The nanobody covered a patch of helices and loops, with both acidic and hydrophobic side chains, on a Rab-GAP TBC domain-containing protein from Amphimedon queenslandica. Nothing here was measured: structures and effects alike were computed.

Target: YLVTVIEKLMPSRYFSDGLSAAQADQLVLKELIQNKLPLLNEHLLSNDIDVTIVTFNWFLTLFIDALPTESMLRIIDVFLFEGRKVLFRVSLSILKLYERRILSMVDPVTIFQFIKEVAKHIFNVEELFKVAFNDFEPFPRRNTIASKCQPFATQFYEEYQERLKQKRKSQLLAPANKPSQPSLTLTPSLKI

Starting nanobody: QVQLVETGGGSVQAGDSLTLSCAASERISDKFSLGWYRQVPGKEREPVAALVVRYDRTNYADSVEGRFTISRDNAKNTMYLRMSSLKPEDTAVYYCAAAERLSPSYWYRYWGQGTQVTVSS

Structure prediction before any mutation:
Amino acid sequence: YLVTVIEKLMPSRYFSDGLSAAQADQLVLKELIQNKLPLLNEHLLSNDIDVTIVTFNWFLTLFIDALPTESMLRIIDVFLFEGRKVLFRVSLSILKLYERRILSMVDPVTIFQFIKEVAKHIFNVEELFKVAFNDFEPFPRRNTIASKCQPFATQFYEEYQERLKQKRKSQLLAPANKPSQPSLTLTPSLKI
Amino acid sequence: QVQLVETGGGSVQAGDSLTLSCAASERISDKFSLGWYRQVPGKEREPVAALVVRYDRTNYADSVEGRFTISRDNAKNTMYLRMSSLKPEDTAVYYCAAAERLSPSYWYRYWGQGTQVTVSS
């Protein structure tokens, strides 16, 4: 049931094509973090942290593993009204709720681990959505987000197709130990 | 499979300086985040200093800022912690640590064995 609802809400092929659309979304999220959370953005950059390693999983799972169940179900309700744009709003809201705490940390590894684990403790769904819808205005329109995503998605798709060609070529020339394609490089880690 | 070995610990008096070394078994590149931790018996390990390898940016805990300096020598695959104006409160076992930066598990996987620093008043 939940899986079927999610598949209808997301764009066609979001979970295929080497996850090109999901990767493109992460680059647009980085731009939104730069625009809407400039102090946090500078802190992450100066500590050489790629937050999209964490946020990629948030988008792929619709926060199922990242938020308490009640908060995740509320995302589905809002998704029907807002569309995919809600994923960007909620990601920014999670980061905003903990921005002061993150800014006080000096260890890049601790910062990364905190961001990865912190959303599990967000039970105040009202505050999460209050921030998501009030603190980032004016928020880009759906069409603006789609326009920003399109060239990135095209680039990632072309890279995915090139990797498939190289994998097929490698299998024809096969070292015995490596027949499979390198698809794991596109899903950094869903095993936690 | 990165091995880290600390050296340079010892006993000194308050106000003295001491430099710790952390030799790595392979090249320290921007794929890693590096740091120094310390542990007083009965307490949890605490961060002392971190090095962002890509930018040579150094971050320090408030308790040591201004007194400790982290650095590295790429030719020797070695990270250093220069400790000056040492206080008895700096007495601890000091550890160097490394984490693979782009891993989803991005955690200090590699630790040295520790080196004791004792500061007498």
């Amino acid at each position: 049931y939940l899986v079927t609802v999610i598949e209808k809400l997301m764009p066609s092929r979001y979970f295929s094509d080497g996850l090109s659309a999901a990767q493109a979304d992460q680059l647009v999220l980085k731009e939104l973090i730069q625009n809407k959370l400039p102090l946090l953005n500078e802190h992450l950059l100066s500590n050489d942290i790629d937050v999209t390693i964490v946020t990629f999983n948030w988008f792929l799972t619709l926060f199922i593993d990242a938020l308490p169940t009640e908060s995740m179900l509320r995302i589905i309700d809002v998704f029907l009204f807002e569309g995919r744009k809600v994923l960007f709003r909620v990601s920014l809201s999670i980061l905003k709720l903990y921005e002061r705490r993150i800014l006080s940390m000096v260890d890049p590894v601790t910062i990364f681990q905190f961001i990865k684990e912190v959303a599990k403790h967000i039970f105040n769904v009202e505050e999460l959505f209050k921030v998501a819808f009030n603190d980032f205005e004016p928020f880009p329109r759906r069409n603006t987000i789609a326009s920003k995503c399109q060239p990135f998605a095209t680039q990632f798709y072309e890279e995915y197709q090139e990797r498939l060609k190289q994998k097929r070529k490698s299998q024809l020339l096969a070292p015995a130990n490596k027949p499979s394609q390198p698809s794991l490089t596109l899903t950094p880690s869903l095993k936690i | 499979q990165v091995q880290l070995v600390e050296t340079g610990g010892g006993s000194v008096q308050a106000g003295d300086s001491l430099t710790l070394s952390c030799a790595a078994s392979e090249r320290i590149s921007d794929k890693f985040s590096l740091g120094w931790y310390r542990q007083v018996p009965g307490k949890e390990r605490e961060p002392v200093a971190a090095l962002v390898v890509r930018y040579d940016r150094t971050n320090y805990a408030d308790s040591v800022e201004g007194r400790f300096t982290i650095s590295r020598d790429n030719a020797k695959n070695t990270m250093y912690l220069r400790m000056s104006s040492l206080k008895p409160e700096d007495t601890a076992v000091y550890y160097c640590a490394a984490a693979e930066r782009l891993s989803p598990s991005y955690w200090y996987r590699y630790w040295g064995q520790g080196t004791q620093v004792t500061v007498s008043s």

Numbering runs sequentially along each chain, without an antibody scheme. All replacements were in the binder, each made on the baseline, the best design so far.

## Step 1: p.Val52Ile

Val52, in CDR2, rested against target Asn47. Predicted affinity decreased sharply following p.Val52Ile. No reliable pose emerged, so the extra methyl group may have fitted poorly in these surroundings.

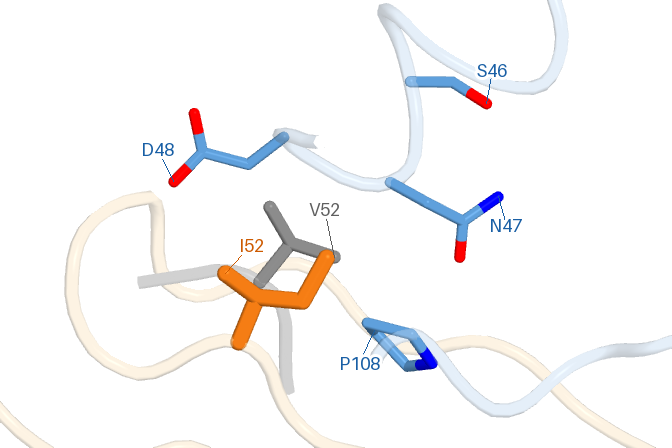
p.Val52Ile near target Asn47 and Pro108, with the old side chain gray, the new one orange and target residues blue. Here and below, any dashes link polar atoms that lie close in one sampled model; only those that persist from model to model count as bonds in the text.

## Step 2: p.Pro104Trp

The backbone of CDR3 Pro104 hydrogen-bonded to target Lys116. With p.Pro104Trp, affinity was expected to drop steeply. The binder could not be placed convincingly; perhaps the loop needed proline's rigidity or lacked room for an indole.

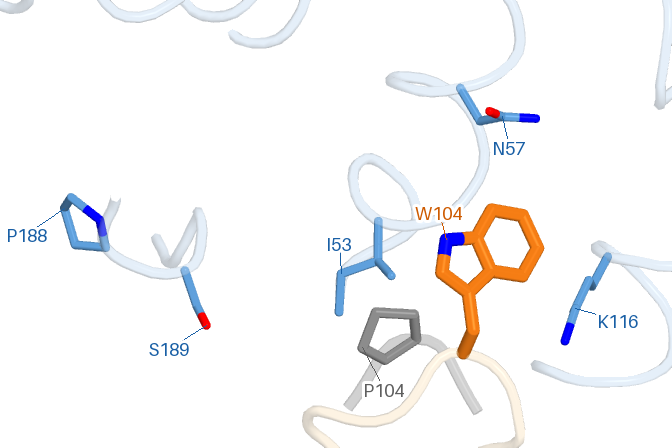
p.Pro104Trp with target Ile53, Asn57 and Lys116.

## Step 3: p.Arg57Lys

Arg57, in CDR2, leaned on target Ser46. Once p.Arg57Lys was introduced, the binder was predicted to hold more tightly, and this became the baseline. Lysine kept the contact and binder Tyr55 also reached Ser46, possibly because the slimmer side chain made room.

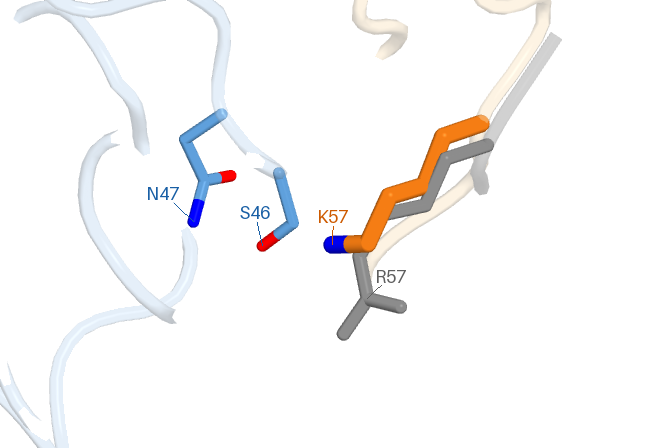
p.Arg57Lys beside target Ser46 and Asn47.

## Step 4: p.Val52Ile and p.Ser105Thr

Val52 touched target Asn47, while the backbone of CDR3 Ser105 hydrogen-bonded to target Gln113. The pair appeared to impair modelled binding severely and gave no dependable pose. Isoleucine had done likewise alone, so threonine's part was unclear.

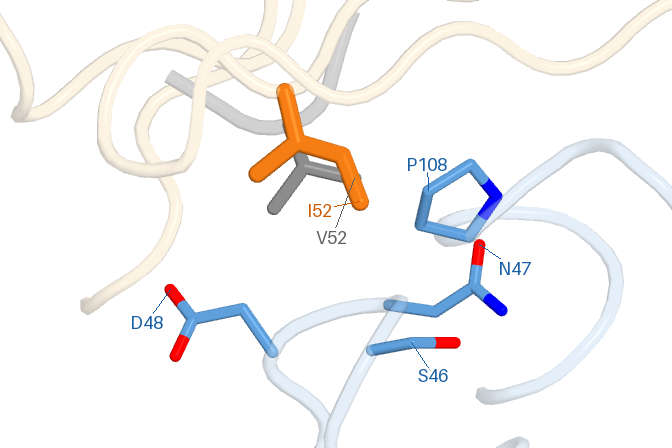
p.Val52Ile with target Ser46, Asn47, Asp48 and Pro108.

## Step 5: p.Arg54Lys and p.Tyr55Arg

In CDR2, Arg54 lay against target Asp48 and formed a salt bridge with it, and Tyr55 contacted target Ser46 and Asp48. The variant was predicted to bind far worse, with no credible pose. Lysine keeps the charge but not arginine's forked hydrogen-bonding group, though either replacement could have been responsible.

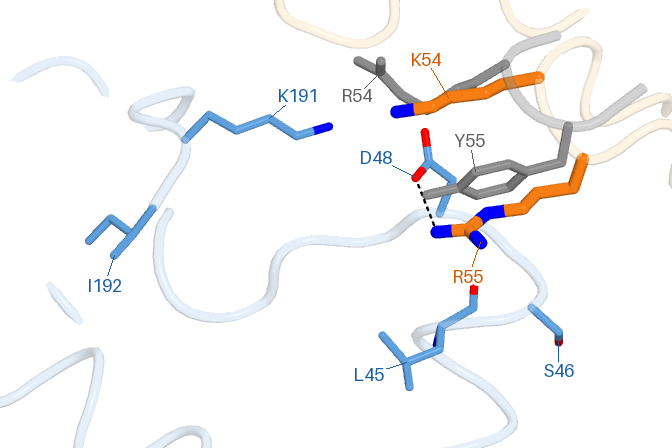
p.Arg54Lys and p.Tyr55Arg near target Leu45, Ser46 and Asp48.

## Step 6: p.Tyr55Arg

Tyr55, lying across target Ser46 and Asp48, was now replaced alone. For this variant, predicted affinity fell far below the baseline. Arginine bonded to the target's Leu45 backbone and made a salt bridge with Asp48, but left Ser46. These reasonable-looking contacts did not explain so large a loss.

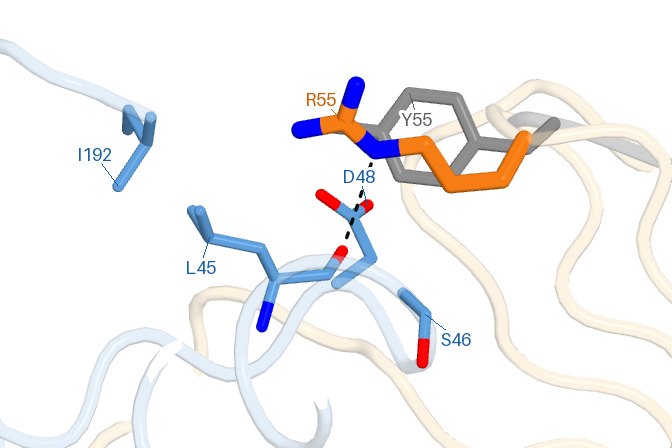
p.Tyr55Arg with target Leu45, Ser46 and Asp48.

## Step 7: p.Val52Thr

Val52, against target Asn47, was exchanged for similarly shaped threonine. Computed affinity decreased greatly, and the binder's placement became uncertain. A hydroxyl in place of a methyl may have been unwelcome in a partly buried spot.

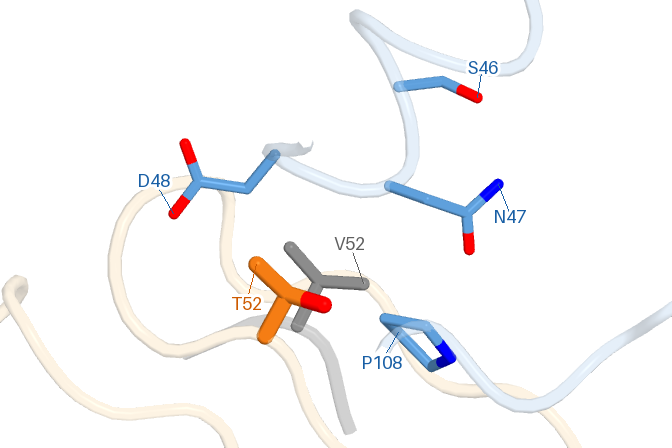
p.Val52Thr near target Asn47, Asp48 and Pro108.

## Step 8: p.Arg54Asn and p.Tyr106Ile

Arg54 paired with target Asp48. CDR3 Tyr106 lay on target Val109 and Phe112, its backbone bonded to Gln113. With both replaced, affinity was expected to plunge, and no trustworthy pose was found. Losing the salt bridge, the aromatic ring or both could have been the cause.

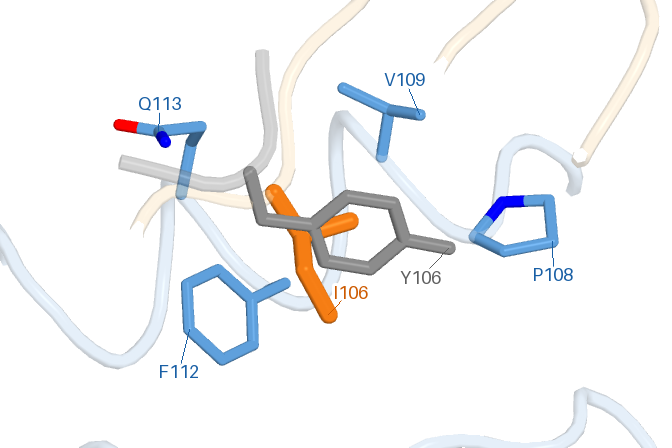
p.Tyr106Ile, laid onto the earlier design's pose, with target Val109, Phe112 and Gln113.

## Step 9: p.Val52Ile and p.Arg109Leu

Val52 touched target Asn47, whereas CDR3 Arg109 had no consistent partner. With both replacements in, the binder was predicted to bind more tightly and became the baseline.

The pose shifted. Ile52 reached target Pro108 as well as Asn47, while Leu109 only grazed target Val109. Binder Ser33 met Pro108, and binder Pro47 and Ala50 met target Val106. Binder Arg54 stopped packing against Asp48, Pro104 lost its bond to Lys116, and Tyr106 left Val109. Removing a charge near the hydrophobic patch may have allowed a pose that suited isoleucine, but p.Arg109Leu was never tried alone.

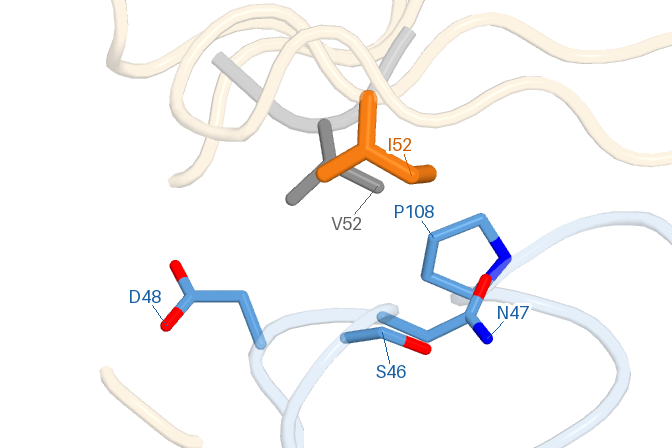
p.Val52Ile beside target Asn47 and Pro108.

## Step 10: p.Arg54Trp

Arg54 still formed its salt bridge with target Asp48. p.Arg54Trp appeared to weaken modelled binding drastically, leaving no reliable pose. A bulky, neutral ring cannot balance a carboxylate, which suggested that the charge pair mattered.

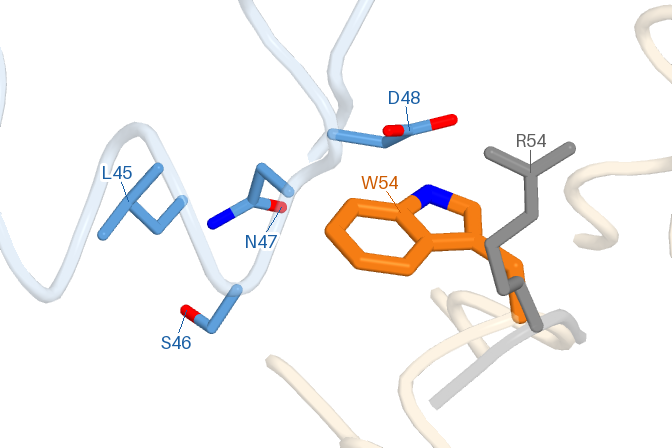
p.Arg54Trp, laid onto the earlier design's pose, with target Ser46, Asn47 and Asp48.

## Step 11: p.Ala99Leu

Ala99, in CDR3, only brushed target Val109. The p.Ala99Leu variant was predicted to bind better and became the baseline. Leucine settled on target Pro108 and Phe112, probably covering hydrophobic surface beyond alanine's reach.

The pose moved again. Binder Tyr37, Pro47 and Arg54 gained packing against target Val109, Asp107 and Asp48, respectively. Binder Ala50 and Asn59 lost theirs against Val106, as did Lys57 against Ser46.

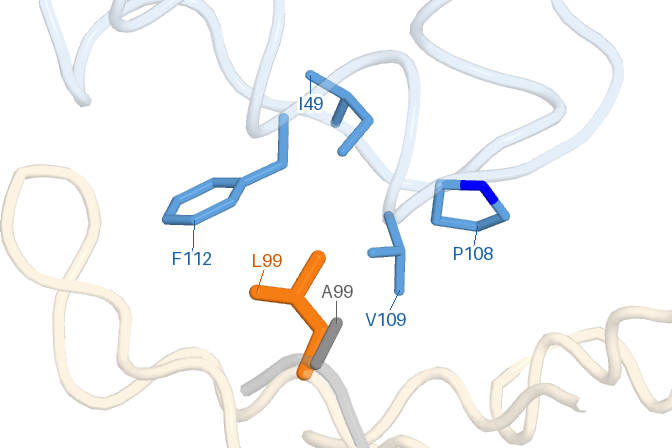
p.Ala99Leu with target Ile49, Pro108, Val109 and Phe112, the old binder laid onto the new pose.

## Step 12: p.Arg101Tyr and p.Ser103Tyr

In CDR3, Arg101 formed a salt bridge with target Asp48, and Ser103 had no lasting contact. For the double variant, predicted affinity fell steeply. Tyr101 hydrogen-bonded to target Asp50 and packed against it and Ile53, while Tyr103 skimmed target Gln23, Asp50 and Phe156.

The pose shifted, pulling binder Pro104 and Ser105 off target Thr52 and breaking Pro104's backbone bond with Ile53. The new contacts probably could not repay these losses and that of the salt bridge.

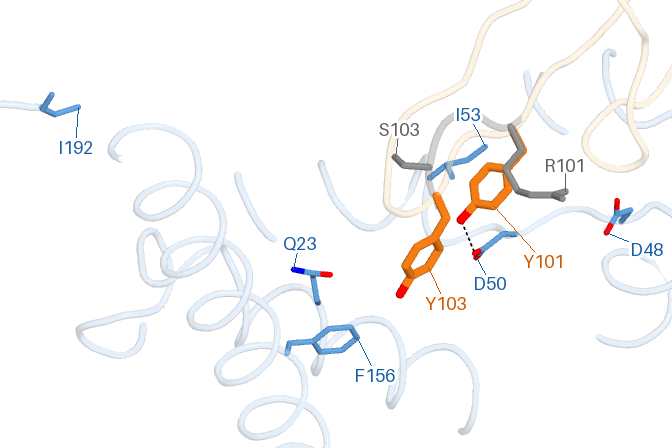
p.Arg101Tyr and p.Ser103Tyr among target Gln23, Asp48, Asp50, Ile53 and Phe156.

## Step 13: p.Lys57Arg

Lys57 now hydrogen-bonded to both the side chain and backbone of target Ser46. Predicted affinity was maintained following this reversion, and the baseline stayed. Arginine made the same bonds, so lysine's earlier advantage seemed tied to the earlier pose.

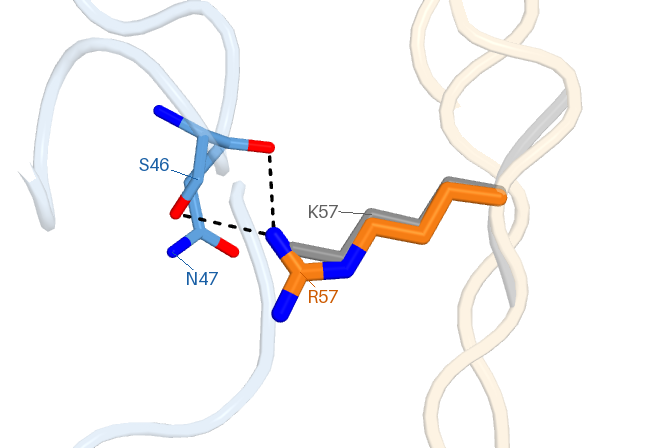
p.Lys57Arg beside target Ser46 and Asn47.

## Step 14: p.Tyr55Arg

Tyr55 bonded to the target's Leu45 backbone and lay across Ser46 and Asp48. With p.Tyr55Arg, affinity was expected to stay about level, and tyrosine was retained.

Arginine kept only the Leu45 bond, and binder Lys57 lost its bond to the Ser46 backbone. Binder Arg101 gained packing and a salt bridge with target Asp50 but approached the like-charged Lys30. Gains and losses may have cancelled here, unlike in step 6.

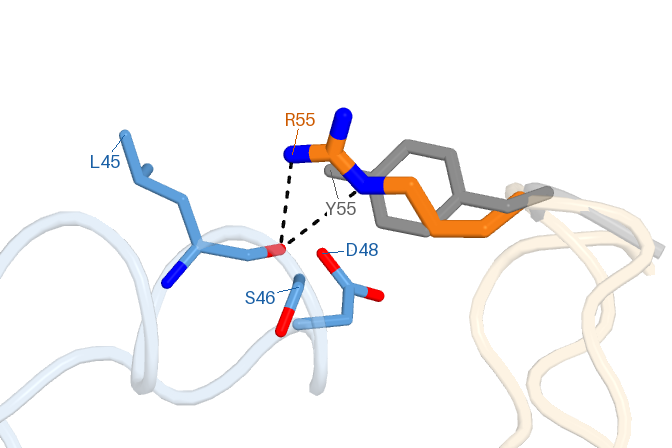
p.Tyr55Arg near target Leu45, Ser46 and Asp48.

## Step 15: p.Ser105Thr

Ser105 rested on target Thr52 and Phe56. Once p.Ser105Thr was in place, the binder was predicted to bind much as before, and serine was kept. Threonine touched only Phe56, and binder Pro104 lost its contacts with Thr52 and Ile53. The contacts did not explain why this cost so little.

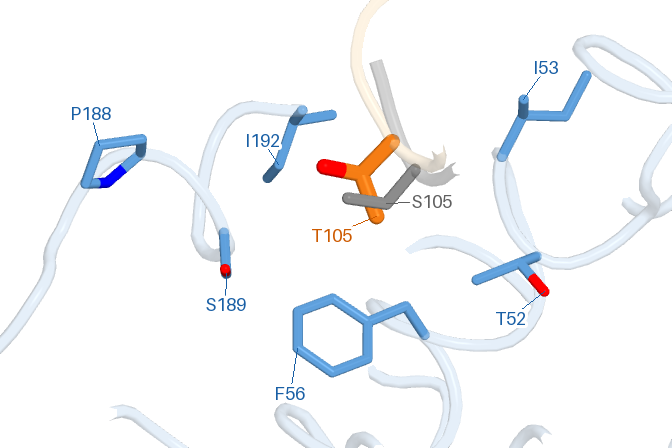
p.Ser105Thr with target Thr52, Ile53 and Phe56.

## What the predictions favored

The best design carried p.Val52Ile, p.Arg57Lys, p.Ala99Leu and p.Arg109Leu. It was predicted to bind far better than the start, through a confidently modelled interface.

Final nanobody: QVQLVETGGGSVQAGDSLTLSCAASERISDKFSLGWYRQVPGKEREPVAALIVRYDKTNYADSVEGRFTISRDNAKNTMYLRMSSLKPEDTAVYYCAALERLSPSYWYLYWGQGTQVTVSS

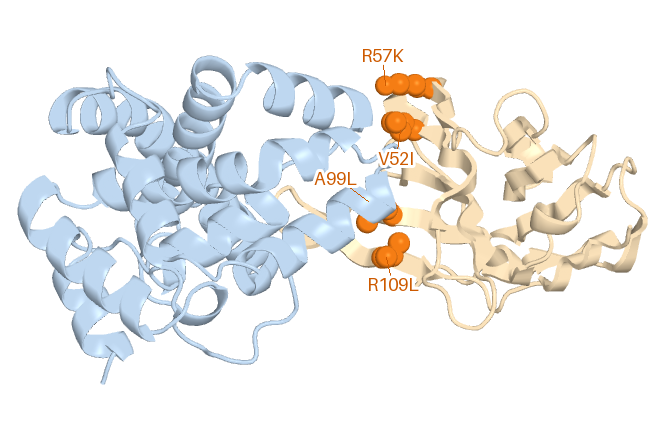
The whole final complex, with the target pale blue, the binder pale orange and side chains differing from the start as orange spheres.

The predictions favored hydrophobic cover for target Pro108, Val109 and Phe112, supplied by binder Ile52, Leu99 and Leu109, although isoleucine helped only when paired with Leu109. Target Asp48 was best served by arginines at binder 54 and 101, and target Ser46 by Tyr55 alongside lysine or arginine at 57. Pro104 and a small residue at 105 suited target Thr52, Ile53 and Phe56. Binder Tyr37 and Trp107, never varied, hydrogen-bonded to target Asp107 and covered Ile49, Asp50, Ile53 and Phe112, respectively.

The predictions argued against replacing Arg54, against threonine at 52 or tryptophan at 104, and against paired tyrosines at 101 and 103. Several replacements fared differently once the pose moved, so each preference depended on the rest of the design.